The starting design is a 93-residue minibinder that lays its first and fourth helices against an SRPBCC family protein from Pseudonocardia. Every structure and binding effect here is computed, not measured.

Target sequence: MDEASVTIAAAPDKVWATVTDITNMGKWSPSNTGGKWTKGASGPAPGAHFAAWNKKGVARWVTHCEVIECEEPSKFAFQVAENHMQWGWKIAATDDGGTELTQWRHRTAMPALPIRMFVKMLWGGIDQLDANMVDGMRDTLNAIKRDLEATPASA

Starting design: HHHHKVRKLIIQFLKFLIEFLTEKIEKEGPSPKKVKLLTAAKTALQLYESGDDKKGKKMAKKVLKLLGEVYDGTNDIEVKFLIEFFKSIVLED

The predicted pose of the binder on its target:
Amino acid sequence: MDEASVTIAAAPDKVWATVTDITNMGKWSPSNTGGKWTKGASGPAPGAHFAAWNKKGVARWVTHCEVIECEEPSKFAFQVAENHMQWGWKIAATDDGGTELTQWRHRTAMPALPIRMFVKMLWGGIDQLDANMVDGMRDTLNAIKRDLEATPASA
Amino acid sequence: HHHHKVRKLIIQFLKFLIEFLTEKIEKEGPSPKKVKLLTAAKTALQLYESGDDKKGKKMAKKVLKLLGEVYDGTNDIEVKFLIEFFKSIVLED
Repeated sequence: MDEASVTIAAAPDKVWATVTDITNMGKWSPSNTGGKWTKGASGPAPGAHFAAWNKKGVARWVTHCEVIECEEPSKFAFQVAENHMQWGWKIAATDDGGTELTQWRHRTAMPALPIRMFVKMLWGGIDQLDANMVDGMRDTLNAIKRDLEATPASA
Repeated sequence: HHHHKVRKLIIQFLKFLIEFLTEKIEKEGPSPKKVKLLTAAKTALQLYESGDDKKGKKMAKKVLKLLGEVYDGTNDIEVKFLIEFFKSIVLED
């Protein structure tokens, strides 16, 4: 399990709205270019499905995700069908009205051969992918912090 | 260098696909569609490795079409992912 945290000068409900808006993850995720709720879902809810659009260099691909935790405003998590990855958020109020935002990731099973080959082609292997994603988590958290702290009307 | 990176990914994918299909045919037996796909993948790889990237890309598009035909309606999410990935690099020239 990989985990990183940041403190944000924004209320937990604002942070919740940002991290659960999978259609706009490209604003702060280094690899995501967008997403869409699918299978009749219209927003975050337990068991809701969404598709995520991804990029690395010239490569583009789609992943299919299912929400596995949705406890507004404190917890949101989903699992990725293709690679058995889970991604999640923990949102905790701070004493000054802000938020401690934690992002975590967890692989529940080794991916099948086609996915392992894809990972080898783009990152050089599972270990290299994991190191890249851990490095990217700090950038993601800082991008979210920057976005929320630059939006004075919604404070 | 964008073209070089895409070319490298296509060659790597074709090598994997040839090994994958060869094993599938060995374990599950041939089918006309799988044999046609395997032949097209081998042809595409040979064209790229000989430096004929224009004909190689044309054949890679045929590989993509045949791959979709072989696995049309599949429930295997890893196969669906593989097809969509190949599509992205073949059409991104």

Binder helix 1 touches target Val58 and a helical stretch from Leu113 to Leu122. Helix 4 meets that same stretch, along with target Ala59 to Trp61, Ala81 and Glu82. Substitutions always refer to the binder.

## Variant 1

Binder Leu82 grazes target Pro114, and Ser88 hydrogen-bonds to the backbone of target Arg60. Does L82F with S88T improve predicted binding?

Prediction: Yes, an improvement, and both are kept. Phe82 packs against target Pro114, Met117 and Phe118, while Thr88 retains the hydrogen bond. Fuller hydrophobic contact may help, though neither substitution is tested alone.

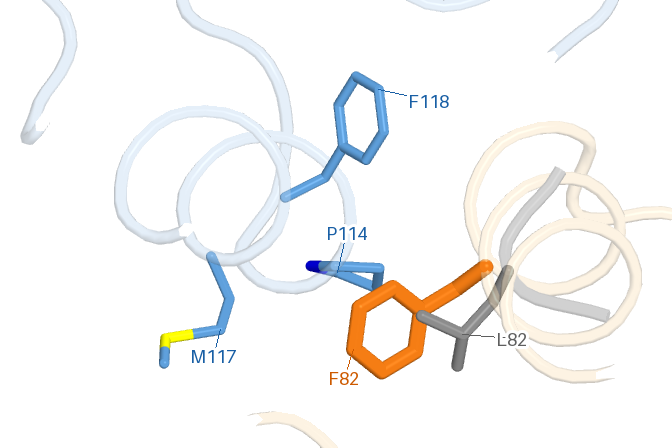
L82F beside target Pro114, Met117 and Phe118, with the old side chain gray, the new one orange and target residues blue. Dashes in these pictures mark polar contacts in a single prediction; the text follows the consensus of the predictions, so the two can differ.

## Variant 2

Binder Lys5 touches target Val58, and Gln12 touches target Met121. Claim: with K5I and Q12Y, modelled binding about equals that of the best design so far. True or false?

Prediction: False; it is far worse, and the pair is dropped. No reliable pose emerges, so contacts cannot explain the loss.

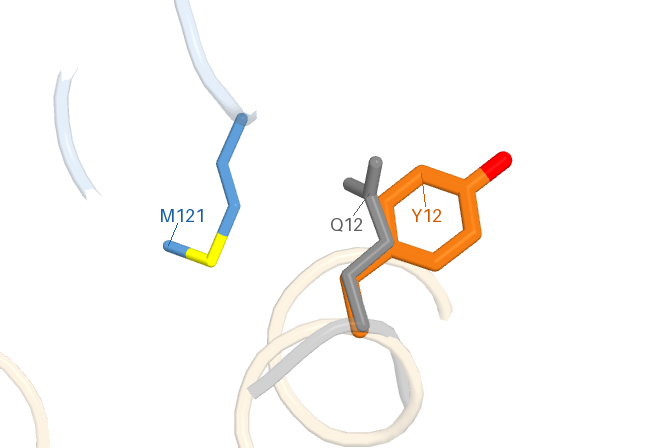
Q12Y beside target Met121.

## Variant 3

Binder Leu9 touches target Met121, and Phe82 covers target Pro114, Met117 and Phe118. Glu78 hydrogen-bonds to target His84 and the Ala112 backbone. Should we worry about L9A, E78Y and F82H?

Prediction: Yes, binding is predicted to worsen greatly, and all are discarded. The binder's placement becomes uncertain, perhaps because it gives up hydrophobic surface and a carboxylate together.

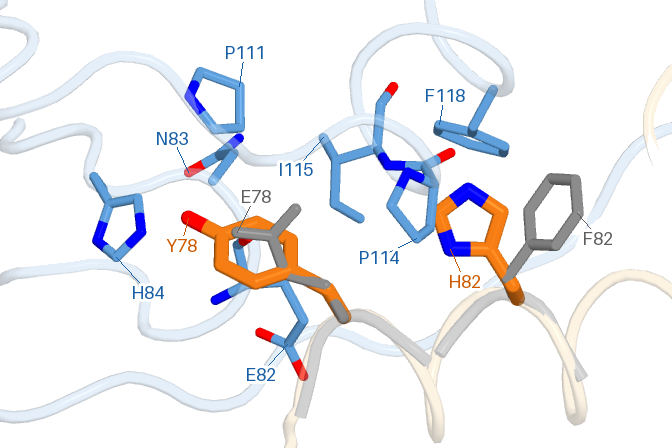
E78Y and F82H, laid onto the earlier design's pose, near target His84, Pro114, Ile115 and Phe118.

## Variant 4

Binder Lys5 and Gln12 still meet target Val58 and Met121, respectively. True or false: K5E with Q12M is predicted to bind less tightly than the best design so far.

Prediction: False; it binds more tightly, and both carry forward. The partners are unchanged, and binder Glu78 gains a hydrogen bond to the target's Ile115 backbone. Flexible, nonpolar methionine plausibly suits target Met121 better than glutamine does.

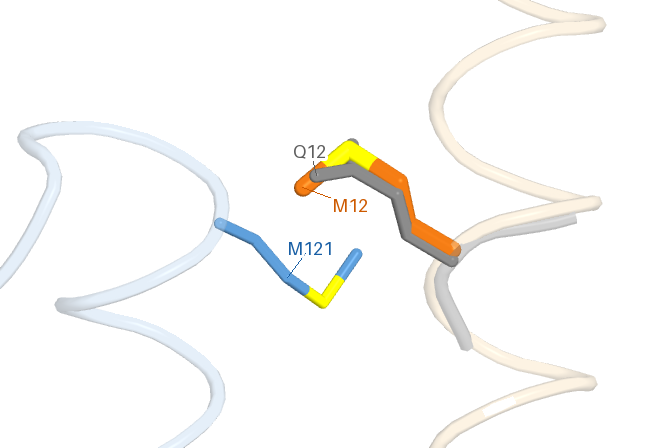
Q12M beside target Met121.

## Variant 5

Binder Phe16 contacts target Leu113 and Met117, Phe82 contacts target Pro114 and Met117, and Glu92 has no steady partner. Could F16E, F82L and E92S strengthen modelled binding?

Prediction: Yes, they likely do, and all are adopted. Glu16 forms a salt bridge with target Lys120, a plausible source of the gain. Leu82 keeps both contacts, so a ring seems unnecessary there. Ser92 remains unengaged, and binder Thr88 loses its hydrogen bond.

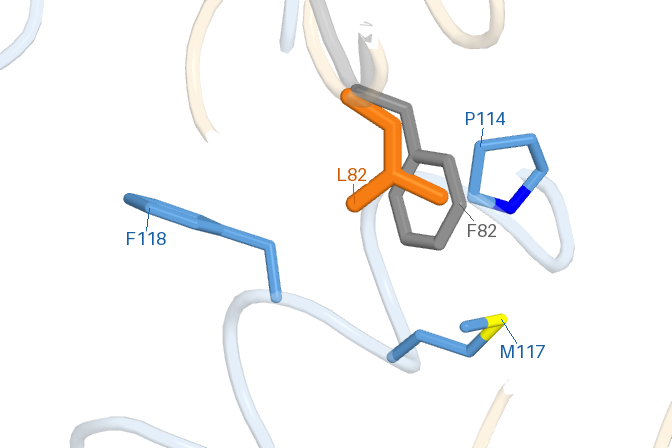
F82L beside target Pro114, Met117 and Phe118.

## Variant 6

Binder Ile77 rests on target Ala81 and Glu82, while Phe81 sits among target Trp61, Glu82, Ile115 and Phe118. Is I77L with F81I expected to increase affinity?

Prediction: No; a large decrease is expected, so both are dropped. Leu77 trades target Ala81 for His64, and Ile81 reaches only target Trp61 and Phe118. The smaller isoleucine may underfill this pocket.

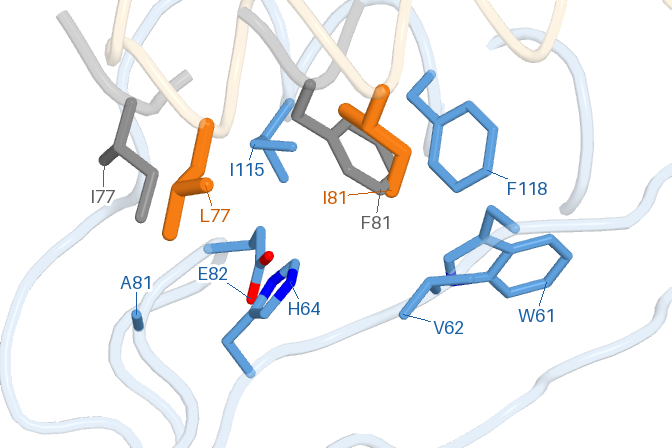
F81I and I77L near target Trp61, His64, Ala81, Glu82, Ile115 and Phe118.

## Variant 7

Binder Phe20 touches target Leu113, and Phe81 occupies the pocket beside target Trp61. Does F20H with F81L improve predicted binding?

Prediction: No, a large regression, and neither is kept. Both retain their partners, so contacts alone do not explain it. Leucine may lack the flat face that suits target Trp61 and Phe118, and histidine is a more polar neighbour for target Leu113.

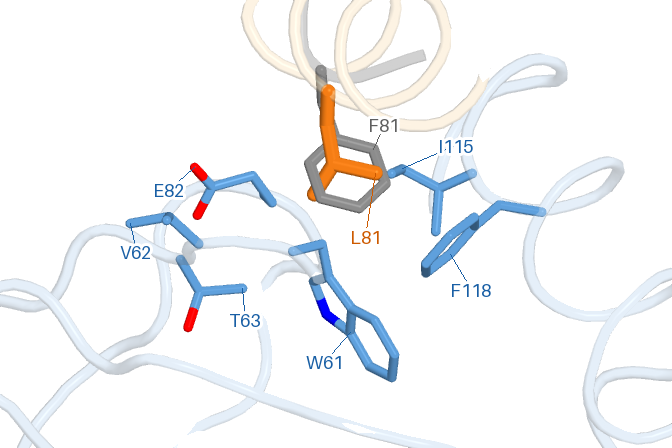
F81L near target Trp61, Glu82, Ile115 and Phe118.

## Variant 8

Binder Ile77 touches target Ala81 and Glu82, and Glu78 hydrogen-bonds to the target backbone at Ala112 and Ile115. Claim: I77V with E78M leaves modelled binding about the same. True or false?

Prediction: False; it is much worse, and both are rejected. The shorter Val77 loses steady contact. Met78 still packs against the target but lacks the hydrogen bonds, and either loss could matter.

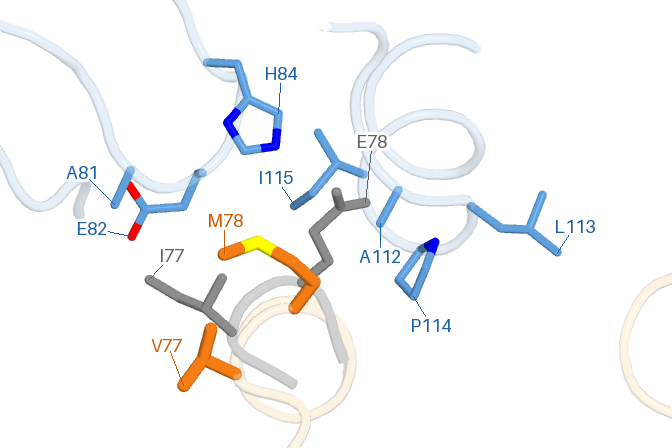
E78M and I77V near target Ala81, Glu82, Ala112, Pro114 and Ile115.

## Variant 9

Binder His2 brushes target Val58, while His1 and Asp76 have no steady partners. Are H1S, H2R and D76S cause for concern?

Prediction: No, they should enhance binding, and all are kept. Arg2 packs against target Val58, both serines stay unengaged, and binder Glu78 loses its hydrogen bonds to the target backbone. These contacts do not clearly explain the gain.

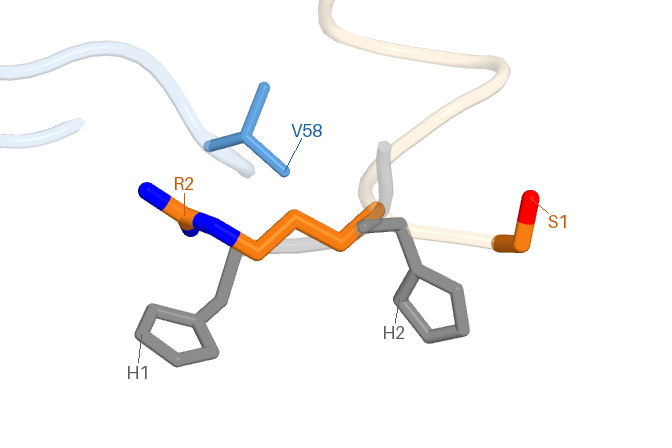
H2R and H1S near target Val58.

## Variant 10

Binder Phe13 lies against target Met121, and Glu16 pairs with target Lys120. True or false: F13H with E16N is predicted to bind less tightly than the best design so far.

Prediction: True, far less tightly, and the pair is discarded. Neutral Asn16 loses the salt bridge and touches target Met117 instead. His13 still meets target Met121, but its polar ring is probably a poorer match.

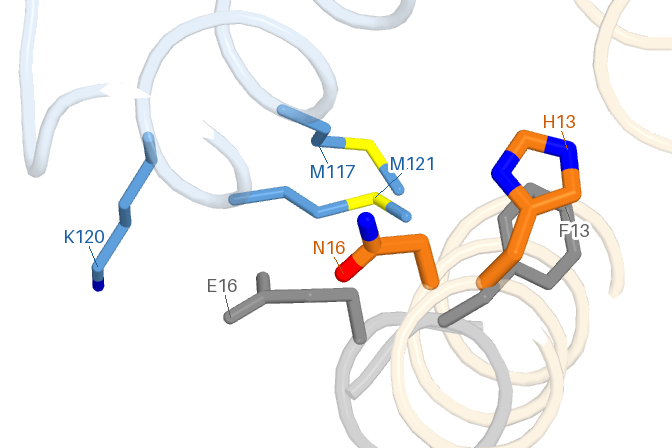
E16N and F13H near target Met117, Lys120 and Met121.

## Variant 11

Binder Arg2 and Glu5 contact target Val58, while Leu9 skims target Val58, Ala59, Met121 and Leu122. Could R2L, E5D and L9F boost modelled binding?

Prediction: No, they likely reduce it sharply, and none is kept. Phe9 packs against target Val58, but Leu2 and Asp5 lose steady contact. The larger ring may disturb how helix 1 sits.

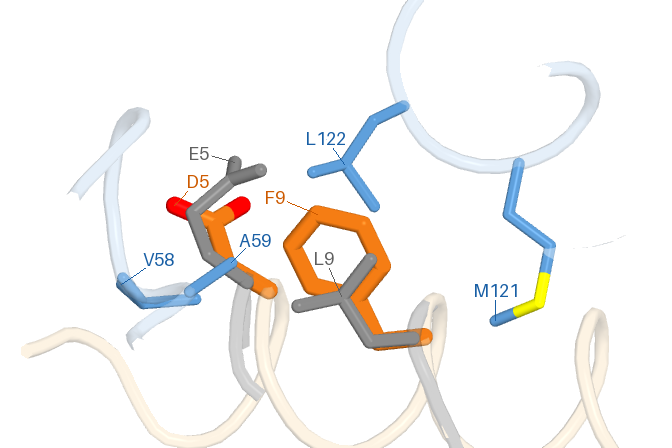
L9F and E5D near target Val58, Ala59, Met121 and Leu122.

## Variant 12

Binder Glu5 touches target Val58, and Phe13 touches target Met121. Is E5L with F13W expected to increase affinity?

Prediction: No; a decrease is expected, and both are dropped. Each keeps its partner, leaving the cause unclear. Tryptophan may be too bulky here.

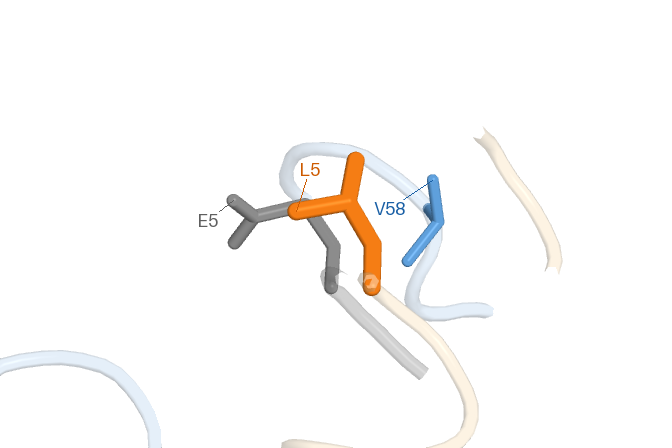
E5L beside target Val58.

## Variant 13

Binder Glu5 meets target Val58, Glu16 pairs with target Lys120, and Glu78 contacts target Ala112, Pro114 and Ile115. Do E5P, E16A and E78Q improve predicted binding?

Prediction: No, a large regression, so all are rejected. Pro5 and Gln78 retain their contacts, but Ala16 merely grazes target Met117. The lost salt bridge, proline's strain on the helix, or the missing charge at 78 could each contribute.

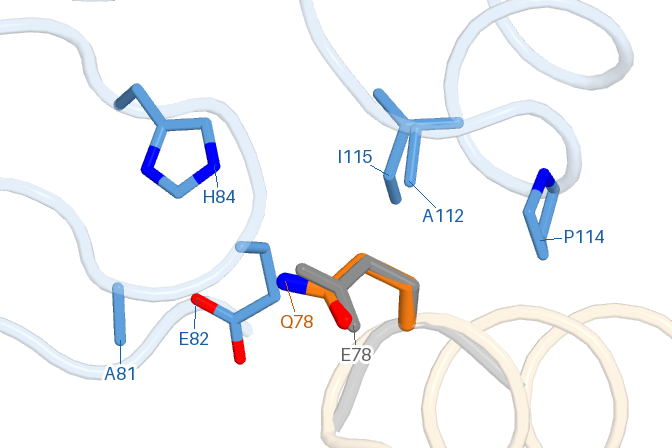
E78Q near target Ala112, Pro114 and Ile115.

## Variant 14

Binder Arg2 touches target Val58, and Tyr71 in helix 3 has no steady partner. Claim: R2H with Y71F gives about the same modelled binding as the best design so far. True or false?

Prediction: True, about the same, and the pair is not adopted. His2 contacts target Val58, and Phe71 remains unengaged. Arginine's charge appears dispensable here.

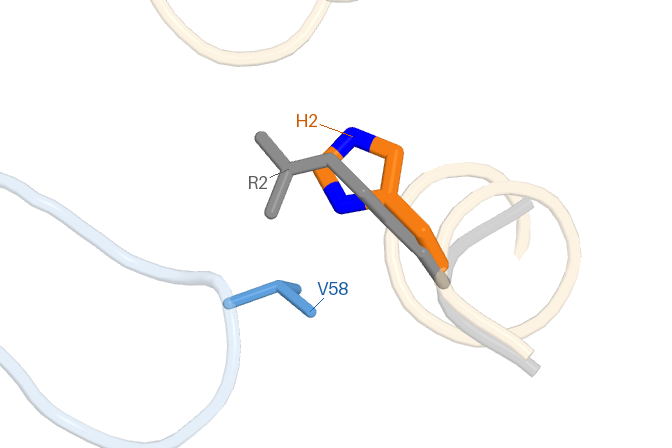
R2H beside target Val58.

## Variant 15

Binder Arg2 and Val6 both rest against target Val58. Should we fear that R2Y with V6I will spoil binding?

Prediction: No, binding is expected to stay about level, and the best design so far stands. Tyr2 and Ile6 both reach target Val58, suggesting that this edge accepts several shapes.

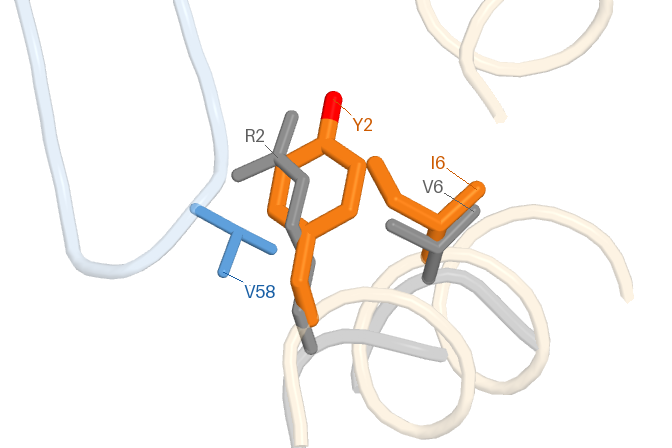
V6I and R2Y beside target Val58.

## Variant 16

Binder Leu9 lightly touches target Val58, Ala59, Met121 and Leu122. Glu78 contacts target Ala112, Pro114 and Ile115, and Leu82 contacts target Pro114 and Met117. True or false: L9V, E78W and L82Y together weaken predicted binding.

Prediction: True, greatly, and all are dropped. Val9 only brushes target Val58, while Tyr82 keeps its partners. Trp78 adds a hydrogen bond to the target's Glu82 backbone, but binder Ile77 loses target Ala81. The two large rings may crowd helix 4.

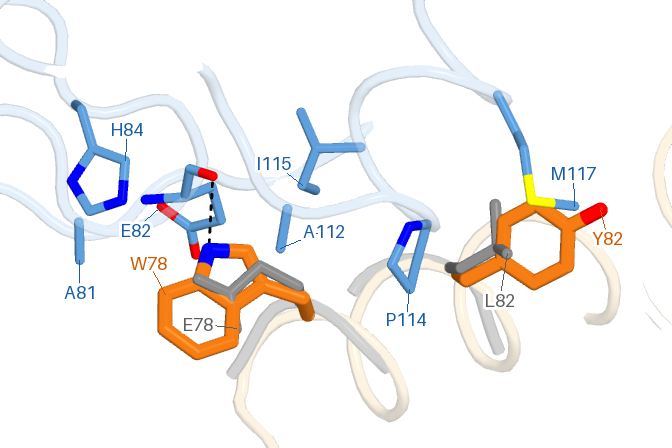
E78W and L82Y near target Glu82, Ala112, Pro114, Ile115 and Met117.

## Variant 17

Binder Leu17 grazes target Met117, Glu78 contacts target Ala112, Pro114 and Ile115, and Phe85 spans target Ala59 and Phe118. Could L17F, E78A and F85L boost modelled binding?

Prediction: No, they likely reduce it, and none carries forward. Ala78 loses target Ala112 and Leu85 loses target Ala59, while Phe17 gains no contact. The smaller side chains probably leave gaps.

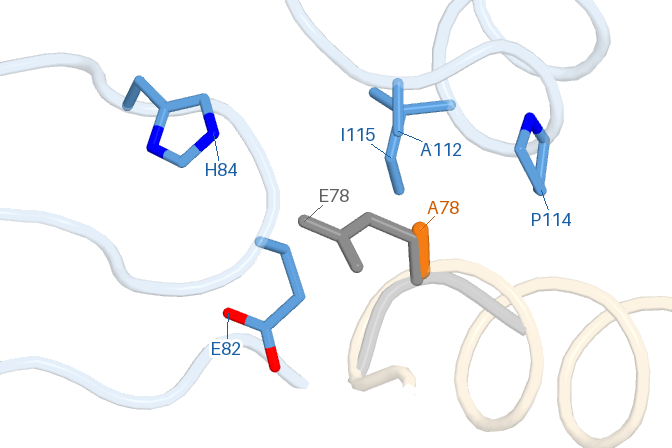
E78A near target Ala112, Pro114 and Ile115.

## Variant 18

Binder Arg2, Glu5 and Val6 all contact target Val58. Are R2S, E5R and V6P expected to increase affinity?

Prediction: No; a decrease is expected, and they are discarded. Ser2 and Arg5 have no steady partner, and Pro6 hardly reaches target Val58. Proline may distort the start of helix 1.

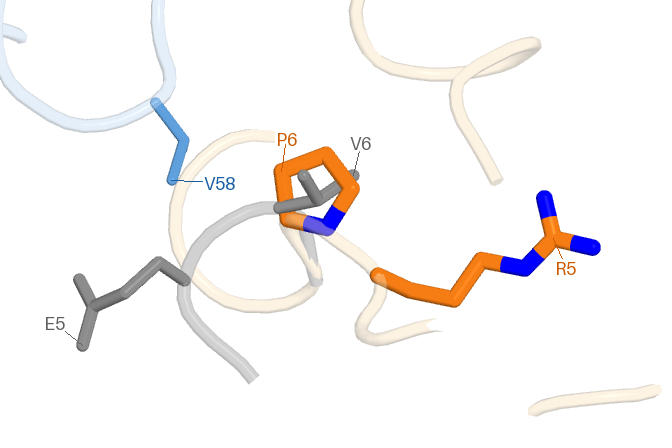
V6P and E5R near target Val58.

## The resulting design

Variant 9 is the best overall, with a confidently modelled interface and far better predicted binding than the start. It carries H1S, H2R, K5E, Q12M, F16E, D76S, S88T and E92S, with position 82 back at leucine.

Final design: SRHHEVRKLIIMFLKELIEFLTEKIEKEGPSPKKVKLLTAAKTALQLYESGDDKKGKKMAKKVLKLLGEVYDGTNSIEVKFLIEFFKTIVLSD

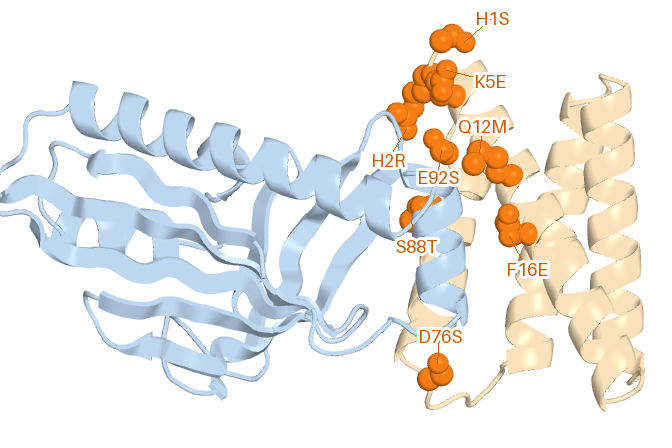
The final complex, with the target pale blue, the binder pale orange and side chains that differ from the start as orange spheres.

Because substitutions came in groups, single-position preferences are inferences. On binder helix 4, the predictions favor phenylalanine at 81 against target Trp61, Ile115 and Phe118, and at 85 against target Ala59 and Phe118. They also favor isoleucine at 77, glutamate at 78 beside target Ala112, Pro114 and Ile115, and leucine or phenylalanine at 82.

On helix 1, they favor Met12 and Phe13 against target Met121, Glu16 paired with target Lys120, and Phe20 against target Leu113. Near target Val58, they favor Glu5 and Leu9, while position 2 accepts arginine, histidine or tyrosine and position 6 accepts valine or isoleucine. They argue against replacing Glu78, neutralizing Glu16, exchanging the interface phenylalanines at 13, 20, 81 and 85 for histidine or aliphatic residues, and putting proline in helix 1.